# Recognition of a DUF86 protein by a helical minibinder

The target is a DUF86 domain-containing protein from Bacteroidota. The site of interest is a largely helical surface where nonpolar side chains lie among charged and polar ones.

Target sequence: MQRKLLKYILDIESVIEEIESIKKKTQNDFNLFSEDIIFQRAVERDLEIIGEAIRKMIEINPEIQITASKNIIGLRNIISHAYDSVEPEMLWGIIQKNIPVLADEIRKLKAG

Starting binder, 68 residues: ESQLQQIVDYAKANGLSLDEAKALGKDYENEWVARVKSREPGVSEEELQEIRDGFNVFYDPLEDMYNQ

Predicted structure:
């Protein structure tokens, strides 16, 4: 159980590093992010991975506290059912607001 | 132009309150869920509820953009 949980924790950490790289490459500027579908598609895929990992972690241990779990899982479901790209503002909001908090929470889970 | 930007622009141009703008957002949420059900008849009600529970990913930036 803990080893499978650790795998999801490490997967999330790796994907967060990619998201932070995308923020840096877009100069933390929403307009640059919103104009480039390649960054948006990469973030969509990254958030799908994170949302699936969070869901699996909660299935293993329902007492896990992840503040943005509903937002990230919900957006993962929105993305998985979209034919076209999702609203770039939704992606941007999550990577600016929720991902930094998730990073802190994942770091604490890894240490405990 | 995103649906989010269209709702914000319409609400500001017509003097709608934030609550009224969020009501337009709720209409968009309902349309989104209805489209998913139509395209994917096998989707579970749990998955649809997860979409609704997470729709703050839309309402949060709506409010931020409205207040700009």
């Amino acid at each position: 159980m803990q080893r499978k949980l650790l795998k999801y924790i490490l997967d999330i950490e790796s994907v967060i590093e990619e998201i932070e790289s995308i923020k840096k490459k877009t100069q933390n500027d929403f307009n640059l992010f919103s104009e480039d579908i390649i960054f948006q598609r990469a973030v969509e895929r990254d958030l799908e991975i994170i949302g699936e990992a969070i869901r699996k972690m909660i299935e293993i241990n329902p007492e896990i506290q992840i503040t943005a779990s509903k937002n990230i899982i919900g957006l993962r479901n929105i993305i998985s059912h979209a034919y076209d790209s999702v609203e770039p503002e939704m992606l941007w909001g999550i990577i600016q607001k929720n991902i930094p908090v998730l990073a802190d929470e994942i770091r604490k889970l890894k240490a405990g | 132009e995103s649906q989010l930007q269209q709702i914000v622009d319409y609400a500001k141009a017509n003097g709608l309150s934030l609550d009224e703008a969020k009501a337009l957002g709720k209409d968009y949420e309902n349309e989104w869920v209805a489209r998913v059900k139509s395209r994917e008849p096998g989707v579970s009600e749990e998955e649809l509820q997860e979409i609704r529970d997470g729709f703050n990913v839309f309402y949060d930036p709506l409010e931020d953009m409205y207040n700009q």

The binder's second helix lies against target Ile78, His81, Ala82 and Tyr83. Its third helix runs from target His81 and Asn77 across to Met90 and Ile94, and its amino terminus meets target Glu87 and Glu89. All structures and outcomes here are computed predictions, untested by experiment.

Each mutant carries one swap and is compared with the reference, the best design up to that point. Residues belong to the binder unless identified as the target's.

## 1. Trp32 to Phe

Trp32, in the second helix, rests against target Ile78, His81 and Ala82. The swap to Phe is predicted to render the binder more potent at binding the target. The smaller ring keeps these partners, while Ile51 shifts from target Ile78 to His81 and Phe58 reaches target Glu87. Less bulk may let the helices settle differently. This mutant becomes the reference.

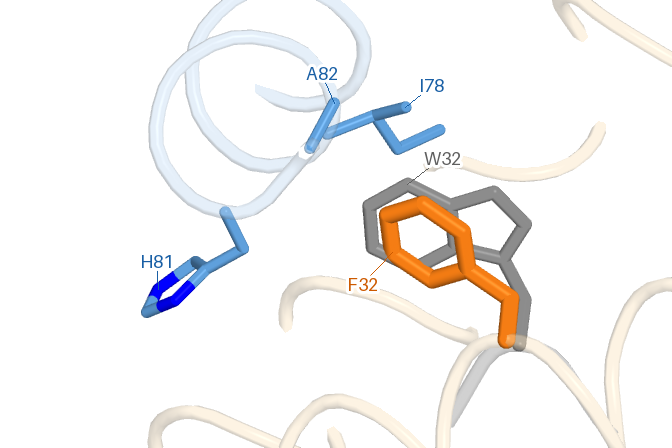
Trp32 to Phe, with the old side chain in gray, the new one in orange, and target Ile78, His81 and Ala82 in blue. Only one of the repeated predictions is pictured each time, with dashes for its possible hydrogen bonds; the text goes by what most predictions agree on, which may be fewer bonds.

## 2. Gln3 to Lys

Gln3, in the first helix, touches target Glu87 and forms a backbone hydrogen bond with it. With Lys here, predicted affinity is retained. The hydrogen bond persists, but the packing is lost and no salt bridge forms. A backbone interaction plausibly depends little on the side chain. The reference keeps Gln3.

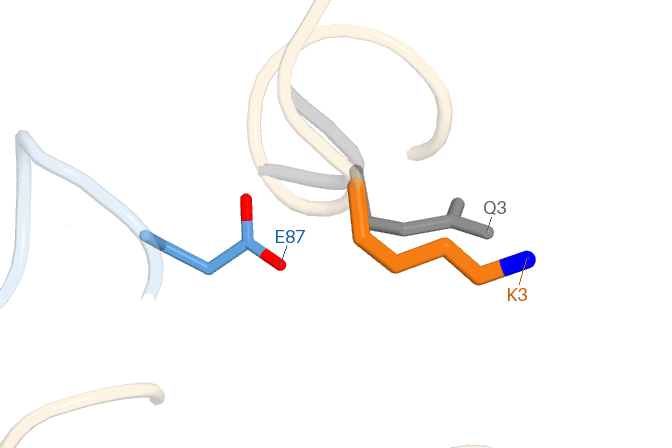
Gln3 to Lys, beside target Glu87.

## 3. Leu4 to Phe

Leu4, also in the first helix, lies against target Glu89. Following the swap to Phe, the modelled complex shows impaired binding. The ring still meets target Glu89, but Pro61 and Met65 no longer do, which suggests that its bulk crowds the third helix away. Leu4 stays.

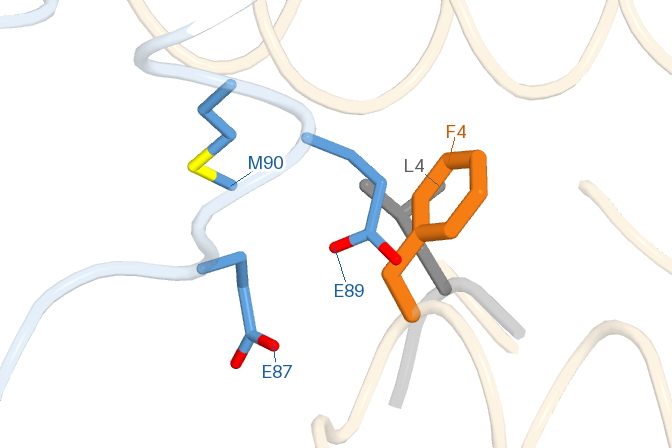
Leu4 to Phe, with target Glu87, Glu89 and Met90.

## 4. Ser44 to Thr

Ser44 sits in a loop and has no lasting contact with the target. The Thr variant is predicted to bind much as the reference does. Thr also stays clear of the target. The hydrogen bond from Glu47 to target His81 and the salt bridge from Glu50 to target Arg55 both disappear, so neither seems essential. The swap is not kept.

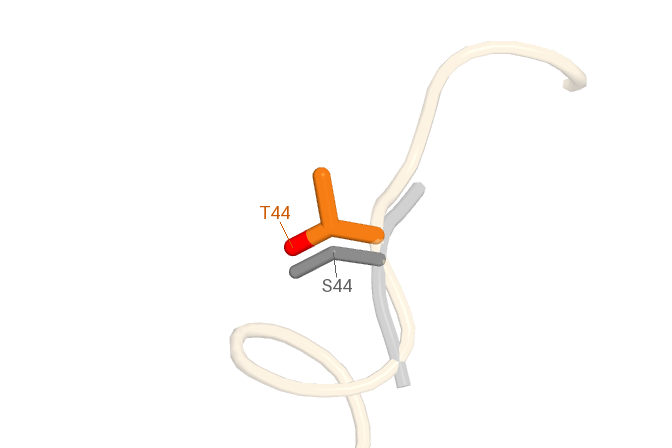
Ser44 to Thr, with no target residue near enough to be drawn.

## 5. Pro61 to Val

Pro61 lies within the third helix, against target Glu89. Computed binding with Val in its place improves. Val keeps that contact, although the binder loses its touch on target Leu75 and the links from Tyr28 and Phe58 to target Glu87. The contacts do not explain the gain. Proline lacks the amide hydrogen that helical hydrogen bonding requires, so replacing it may steady the helix. Val61 joins Phe32 in the reference.

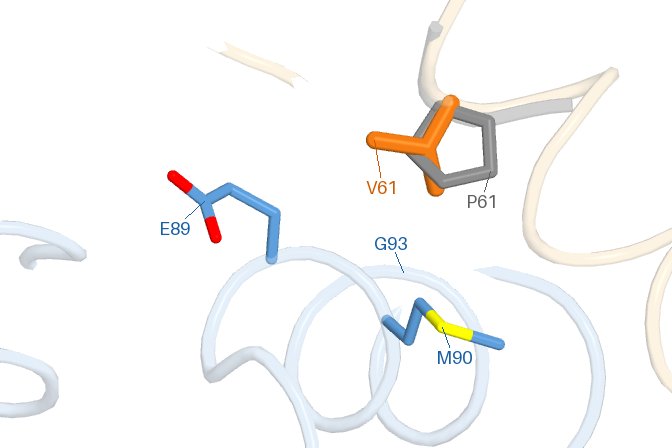
Pro61 to Val, with target Glu89, Met90 and Gly93.

## 6. Val57 to Glu

Val57, in the third helix, nestles among target Asn71, Met90 and Ile94. The swap to Glu is expected to make a looser binder than the reference. Glu loses target Asn71 and remains against the nonpolar pair, where partly burying a carboxylate is probably costly. Added contacts from Phe32 to target Ala82 and from Phe58 to target Glu87 do not compensate, and Val57 stays.

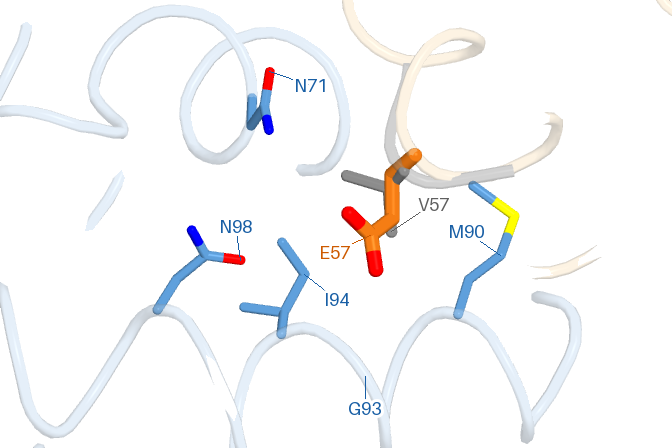
Val57 to Glu, with target residues including Asn71, Met90 and Ile94.

## 7. Val61 to Leu

Val61 touches target Glu89. The swap to Leu renders the binder less potent in the prediction. The longer side chain also reaches target Met90, but Met65 parts from target Glu89. Leucine suits helices well, so the likelier difficulty is limited room at the interface. The reference keeps Val61.

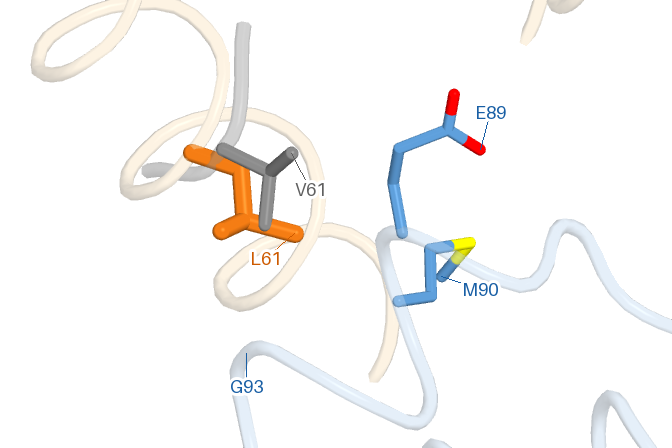
Val61 to Leu, near target Glu89, Met90 and Gly93.

## 8. Ile51 to Asn

Ile51, in the third helix, leans on target Asn77 and His81. With Asn here, predicted affinity is diminished versus the reference. Of those partners, only target Asn77 remains. A shorter, polar side chain probably fills the space less well and gives up water without gaining a hydrogen bond to the target. Ile51 is retained.

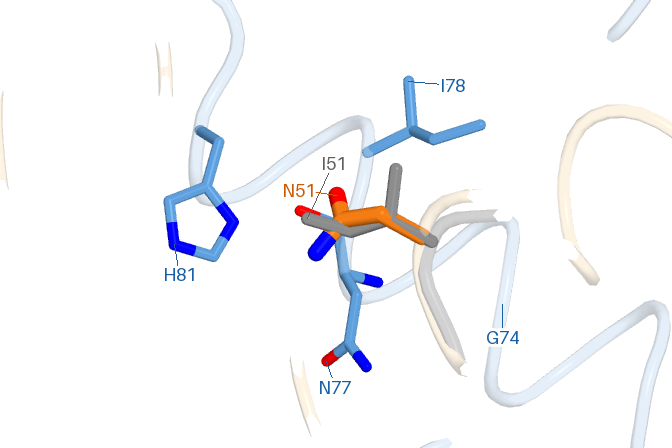
Ile51 to Asn, with target Gly74, Asn77, Ile78 and His81.

## 9. Phe58 to Met

Phe58, in the third helix, presses against target Met90. Following the swap to Met, the complex shows improved predicted binding. Met keeps the same partner. Tyr28 regains its hydrogen bond to target Glu87, and both Tyr28 and Gln3 settle against that residue, while Leu4 leaves target Glu89. A slender, flexible side chain may let these neighbors approach more closely than a rigid ring does. Met58 is carried forward with Phe32 and Val61.

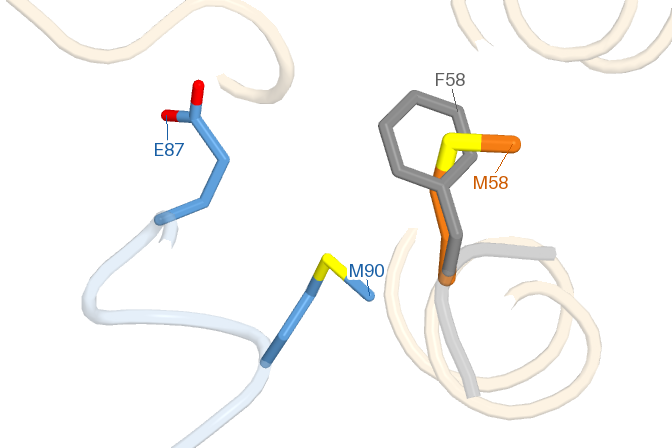
Phe58 to Met, beside target Glu87 and Met90.

## 10. Ile51 to Val

In the new reference, Ile51 still spans target Asn77 and His81. The Val variant is predicted to be a weaker binder. It falls short of target His81, and Asp53 loses touch with target Lys70. Val is nonpolar and branched like Ile but one carbon smaller, so the position appears to need reach as well as hydrophobicity. Ile51 stays.

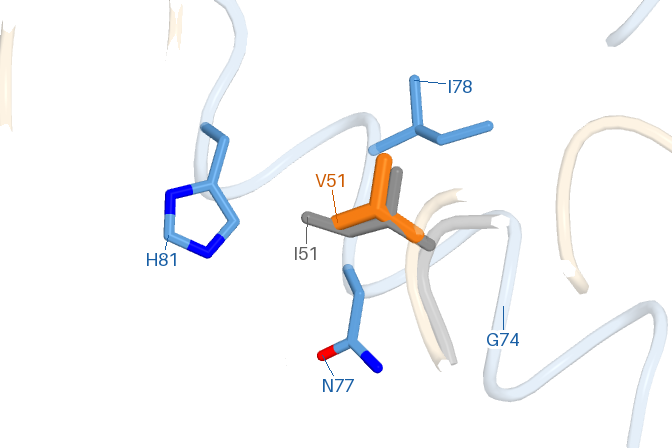
Ile51 to Val, facing target Gly74, Asn77, Ile78 and His81.

## 11. Val61 to Ala

Val61 rests on target Glu89. Predicted binding with Ala holds. The methyl group is enough to keep that contact, and Leu4 returns to target Glu89. This fits the idea that position 61 needs a compact residue with an ordinary backbone more than a large contact surface. The reference is unchanged.

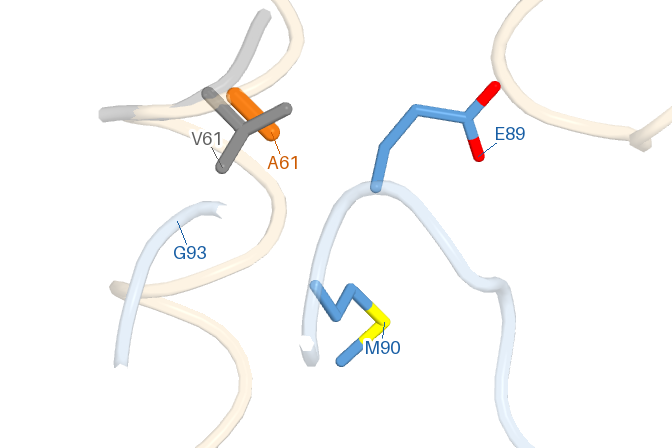
Val61 to Ala, with target Glu89, Met90 and Gly93.

## 12. Arg39 to Ser

Arg39, in the second helix, lies along target Tyr83. The swap to Ser is expected to make the binder neither tighter nor looser. Ser has no persistent target contact, and Glu47 stops packing against target His81. The contact with target Tyr83 therefore seems to contribute little. Arg39 remains in the reference.

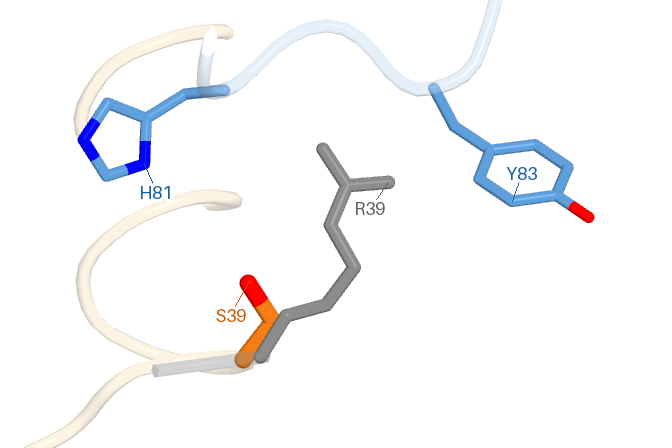
Arg39 to Ser, with target His81 and Tyr83.

## 13. Glu50 to Gln

Glu50, in the third helix, forms a salt bridge with target Arg55 and a hydrogen bond with target Asn77. As modelled, Gln renders the binder neither more nor less potent. The neutral amide keeps the hydrogen bond and gives up the salt bridge. Ion pairs often yield little net energy when water competes for them, which may apply here. The swap is not adopted.

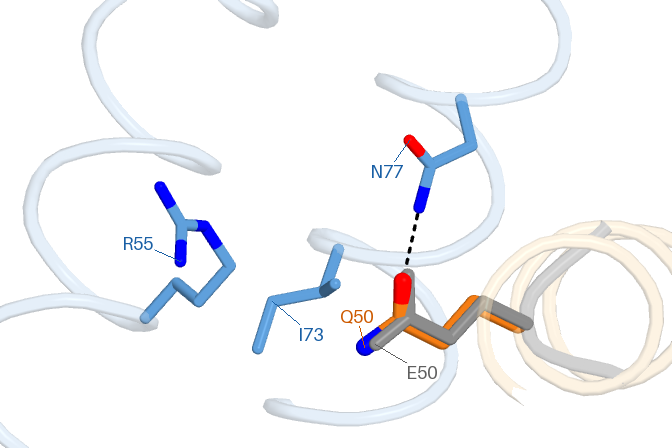
Glu50 to Gln, with target Arg55, Ile73 and Asn77.

## 14. Glu40 to Leu

Glu40, in the loop after the second helix, touches target His81 and hydrogen-bonds to it. With Leu, computed affinity is retained. Leu only grazes the histidine, and the packing of Glu47 against target His81 and of Phe55 against target Met90 also lapses. These contacts appear dispensable in this setting. The reference keeps Glu40.

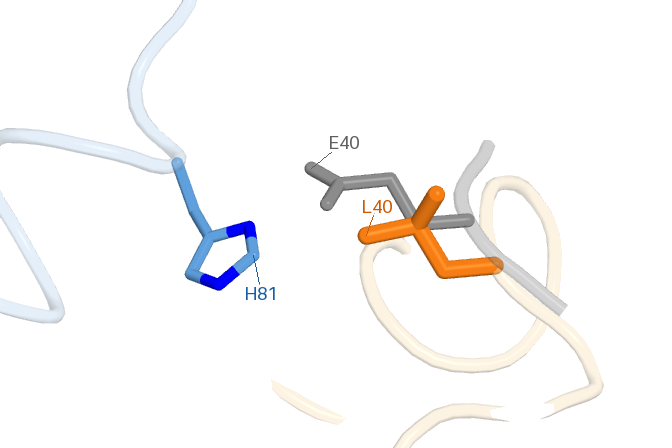
Glu40 to Leu, beside target His81.

## 15. Ile51 to His

Ile51 presents a branched hydrocarbon surface to target Asn77 and His81. Following the swap to His, the modelled complex shows greatly impaired binding. His keeps both partners, Asn56 gains a hydrogen bond to target Asn71, and Glu47 loses its packing against target His81. These changes hardly account for so large a loss; a flat, polar ring may simply fit the space poorly. Ile51 stays.

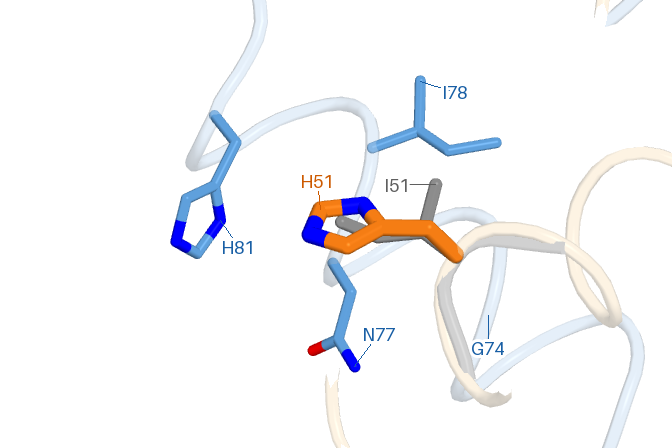
Ile51 to His, with target Gly74, Asn77, Ile78 and His81.

## 16. Met58 to Tyr

Met58 lies against target Met90. The Tyr variant is predicted to be a far weaker binder than the reference. Tyr keeps that contact, but the surroundings of target Glu87 rearrange: Tyr28 loses its hydrogen bond and packing, and Gln3 its packing, while Ser2 moves in and Leu4 forms a backbone hydrogen bond. Glu50 also meets target Ile73. As with Phe, a rigid ring probably obstructs its neighbors, and the hydroxyl may be costly to bury. Met58 is retained.

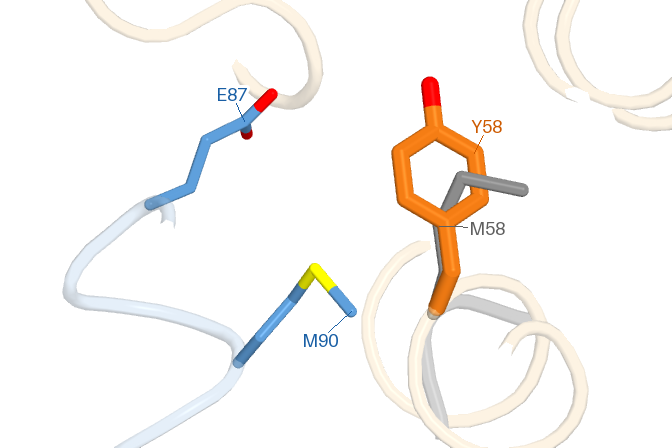
Met58 to Tyr, beside target Glu87 and Met90.

## 17. Leu4 to Val

In the present reference, Leu4 touches target Glu87. Modelled binding with Val holds. Val meets both Glu87 and Glu89 of the target, while Phe55 loses target Met90. Taken with the Phe mutant, this suggests that position 4 accepts a smaller side chain more readily than a larger one. Leu4 stays.

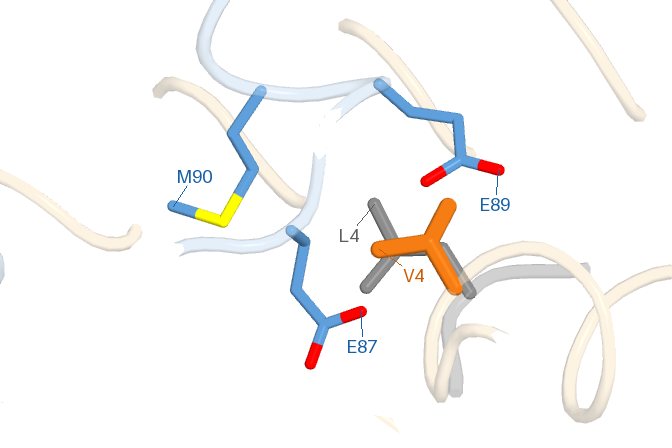
Leu4 to Val, with target Glu87, Glu89 and Met90.

## 18. Phe32 to Trp

Phe32 covers target Ile78, His81 and Ala82. Restoring the original Trp is expected to leave the binder about as tight as the reference. Trp touches the same residues. The earlier advantage of Phe may depend on context, since positions 58 and 61 have changed, but the contacts do not show how. The reference keeps Phe32.

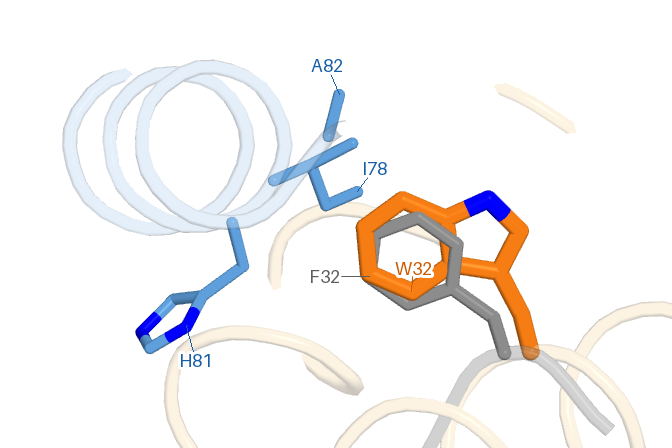
Phe32 to Trp, against target Ile78, His81 and Ala82.

## 19. Glu47 to Tyr

Glu47, early in the third helix, lies against target His81 and hydrogen-bonds to it. Tyr is predicted to render the binder neither more nor less potent. It preserves both interactions and adds target Asn77, while Ile51 loses target His81. The gain and loss may offset each other. The swap is not kept.

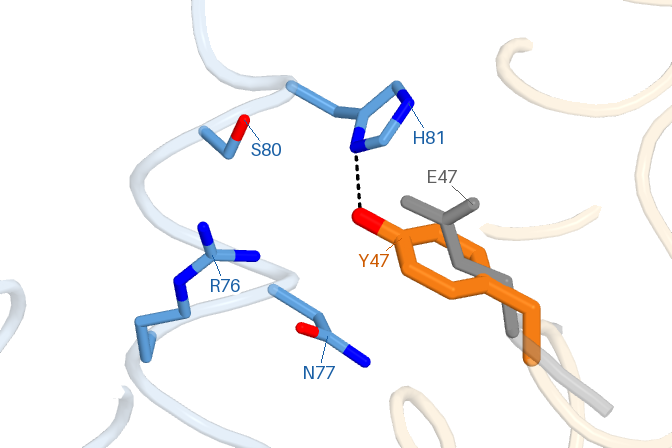
Glu47 to Tyr, with target Arg76, Asn77, Ser80 and His81.

## The resulting design

The best design is mutant 9, which combines Trp32 to Phe, Pro61 to Val and Phe58 to Met. It is predicted to bind far better than the starting design, and its interface is modelled with confidence.

Final sequence: ESQLQQIVDYAKANGLSLDEAKALGKDYENEFVARVKSREPGVSEEELQEIRDGFNVMYDVLEDMYNQ

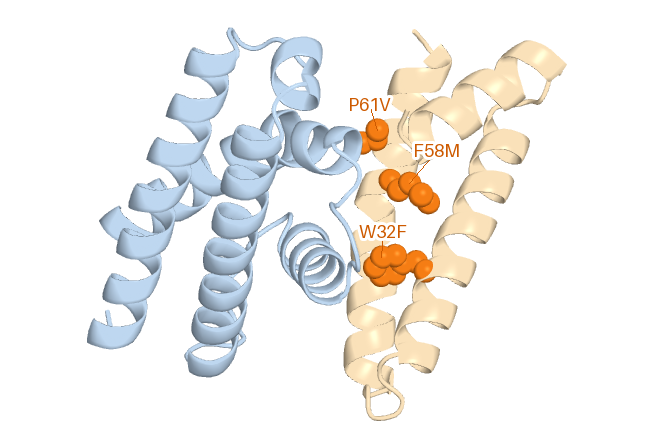
The whole final complex, with the target in pale blue, the binder in pale orange, and the changed side chains Phe32, Met58 and Val61 as orange spheres.

## What this target wants from a binder

The predictions favor nonpolar side chains of closely matched size along the binder's third helix. Position 51, facing target Asn77 and His81, prefers Ile to Val, Asn and especially His. Position 57, against target Met90 and Ile94, prefers Val to charged Glu. Position 58, on target Met90, favors flexible Met over the rings of Phe and Tyr. Position 61, beside target Glu89, favors compact Val or Ala over Pro or the longer Leu.

Elsewhere, an aromatic ring at position 32 covers target Ile78, His81 and Ala82, with Phe and Trp about equal in the final setting. Position 4 accepts Leu or Val, while bulky Phe is disfavored. The polar positions 3, 39, 40, 44, 47 and 50 each tolerate the one swap tried, even when a hydrogen bond or salt bridge is lost.

The predictions thus argue against crowding the region around target Glu87, Glu89 and Met90, shortening Ile51, or placing polar groups at positions 51, 57 and 58. They favor a good fit at these central positions over added contacts for their own sake.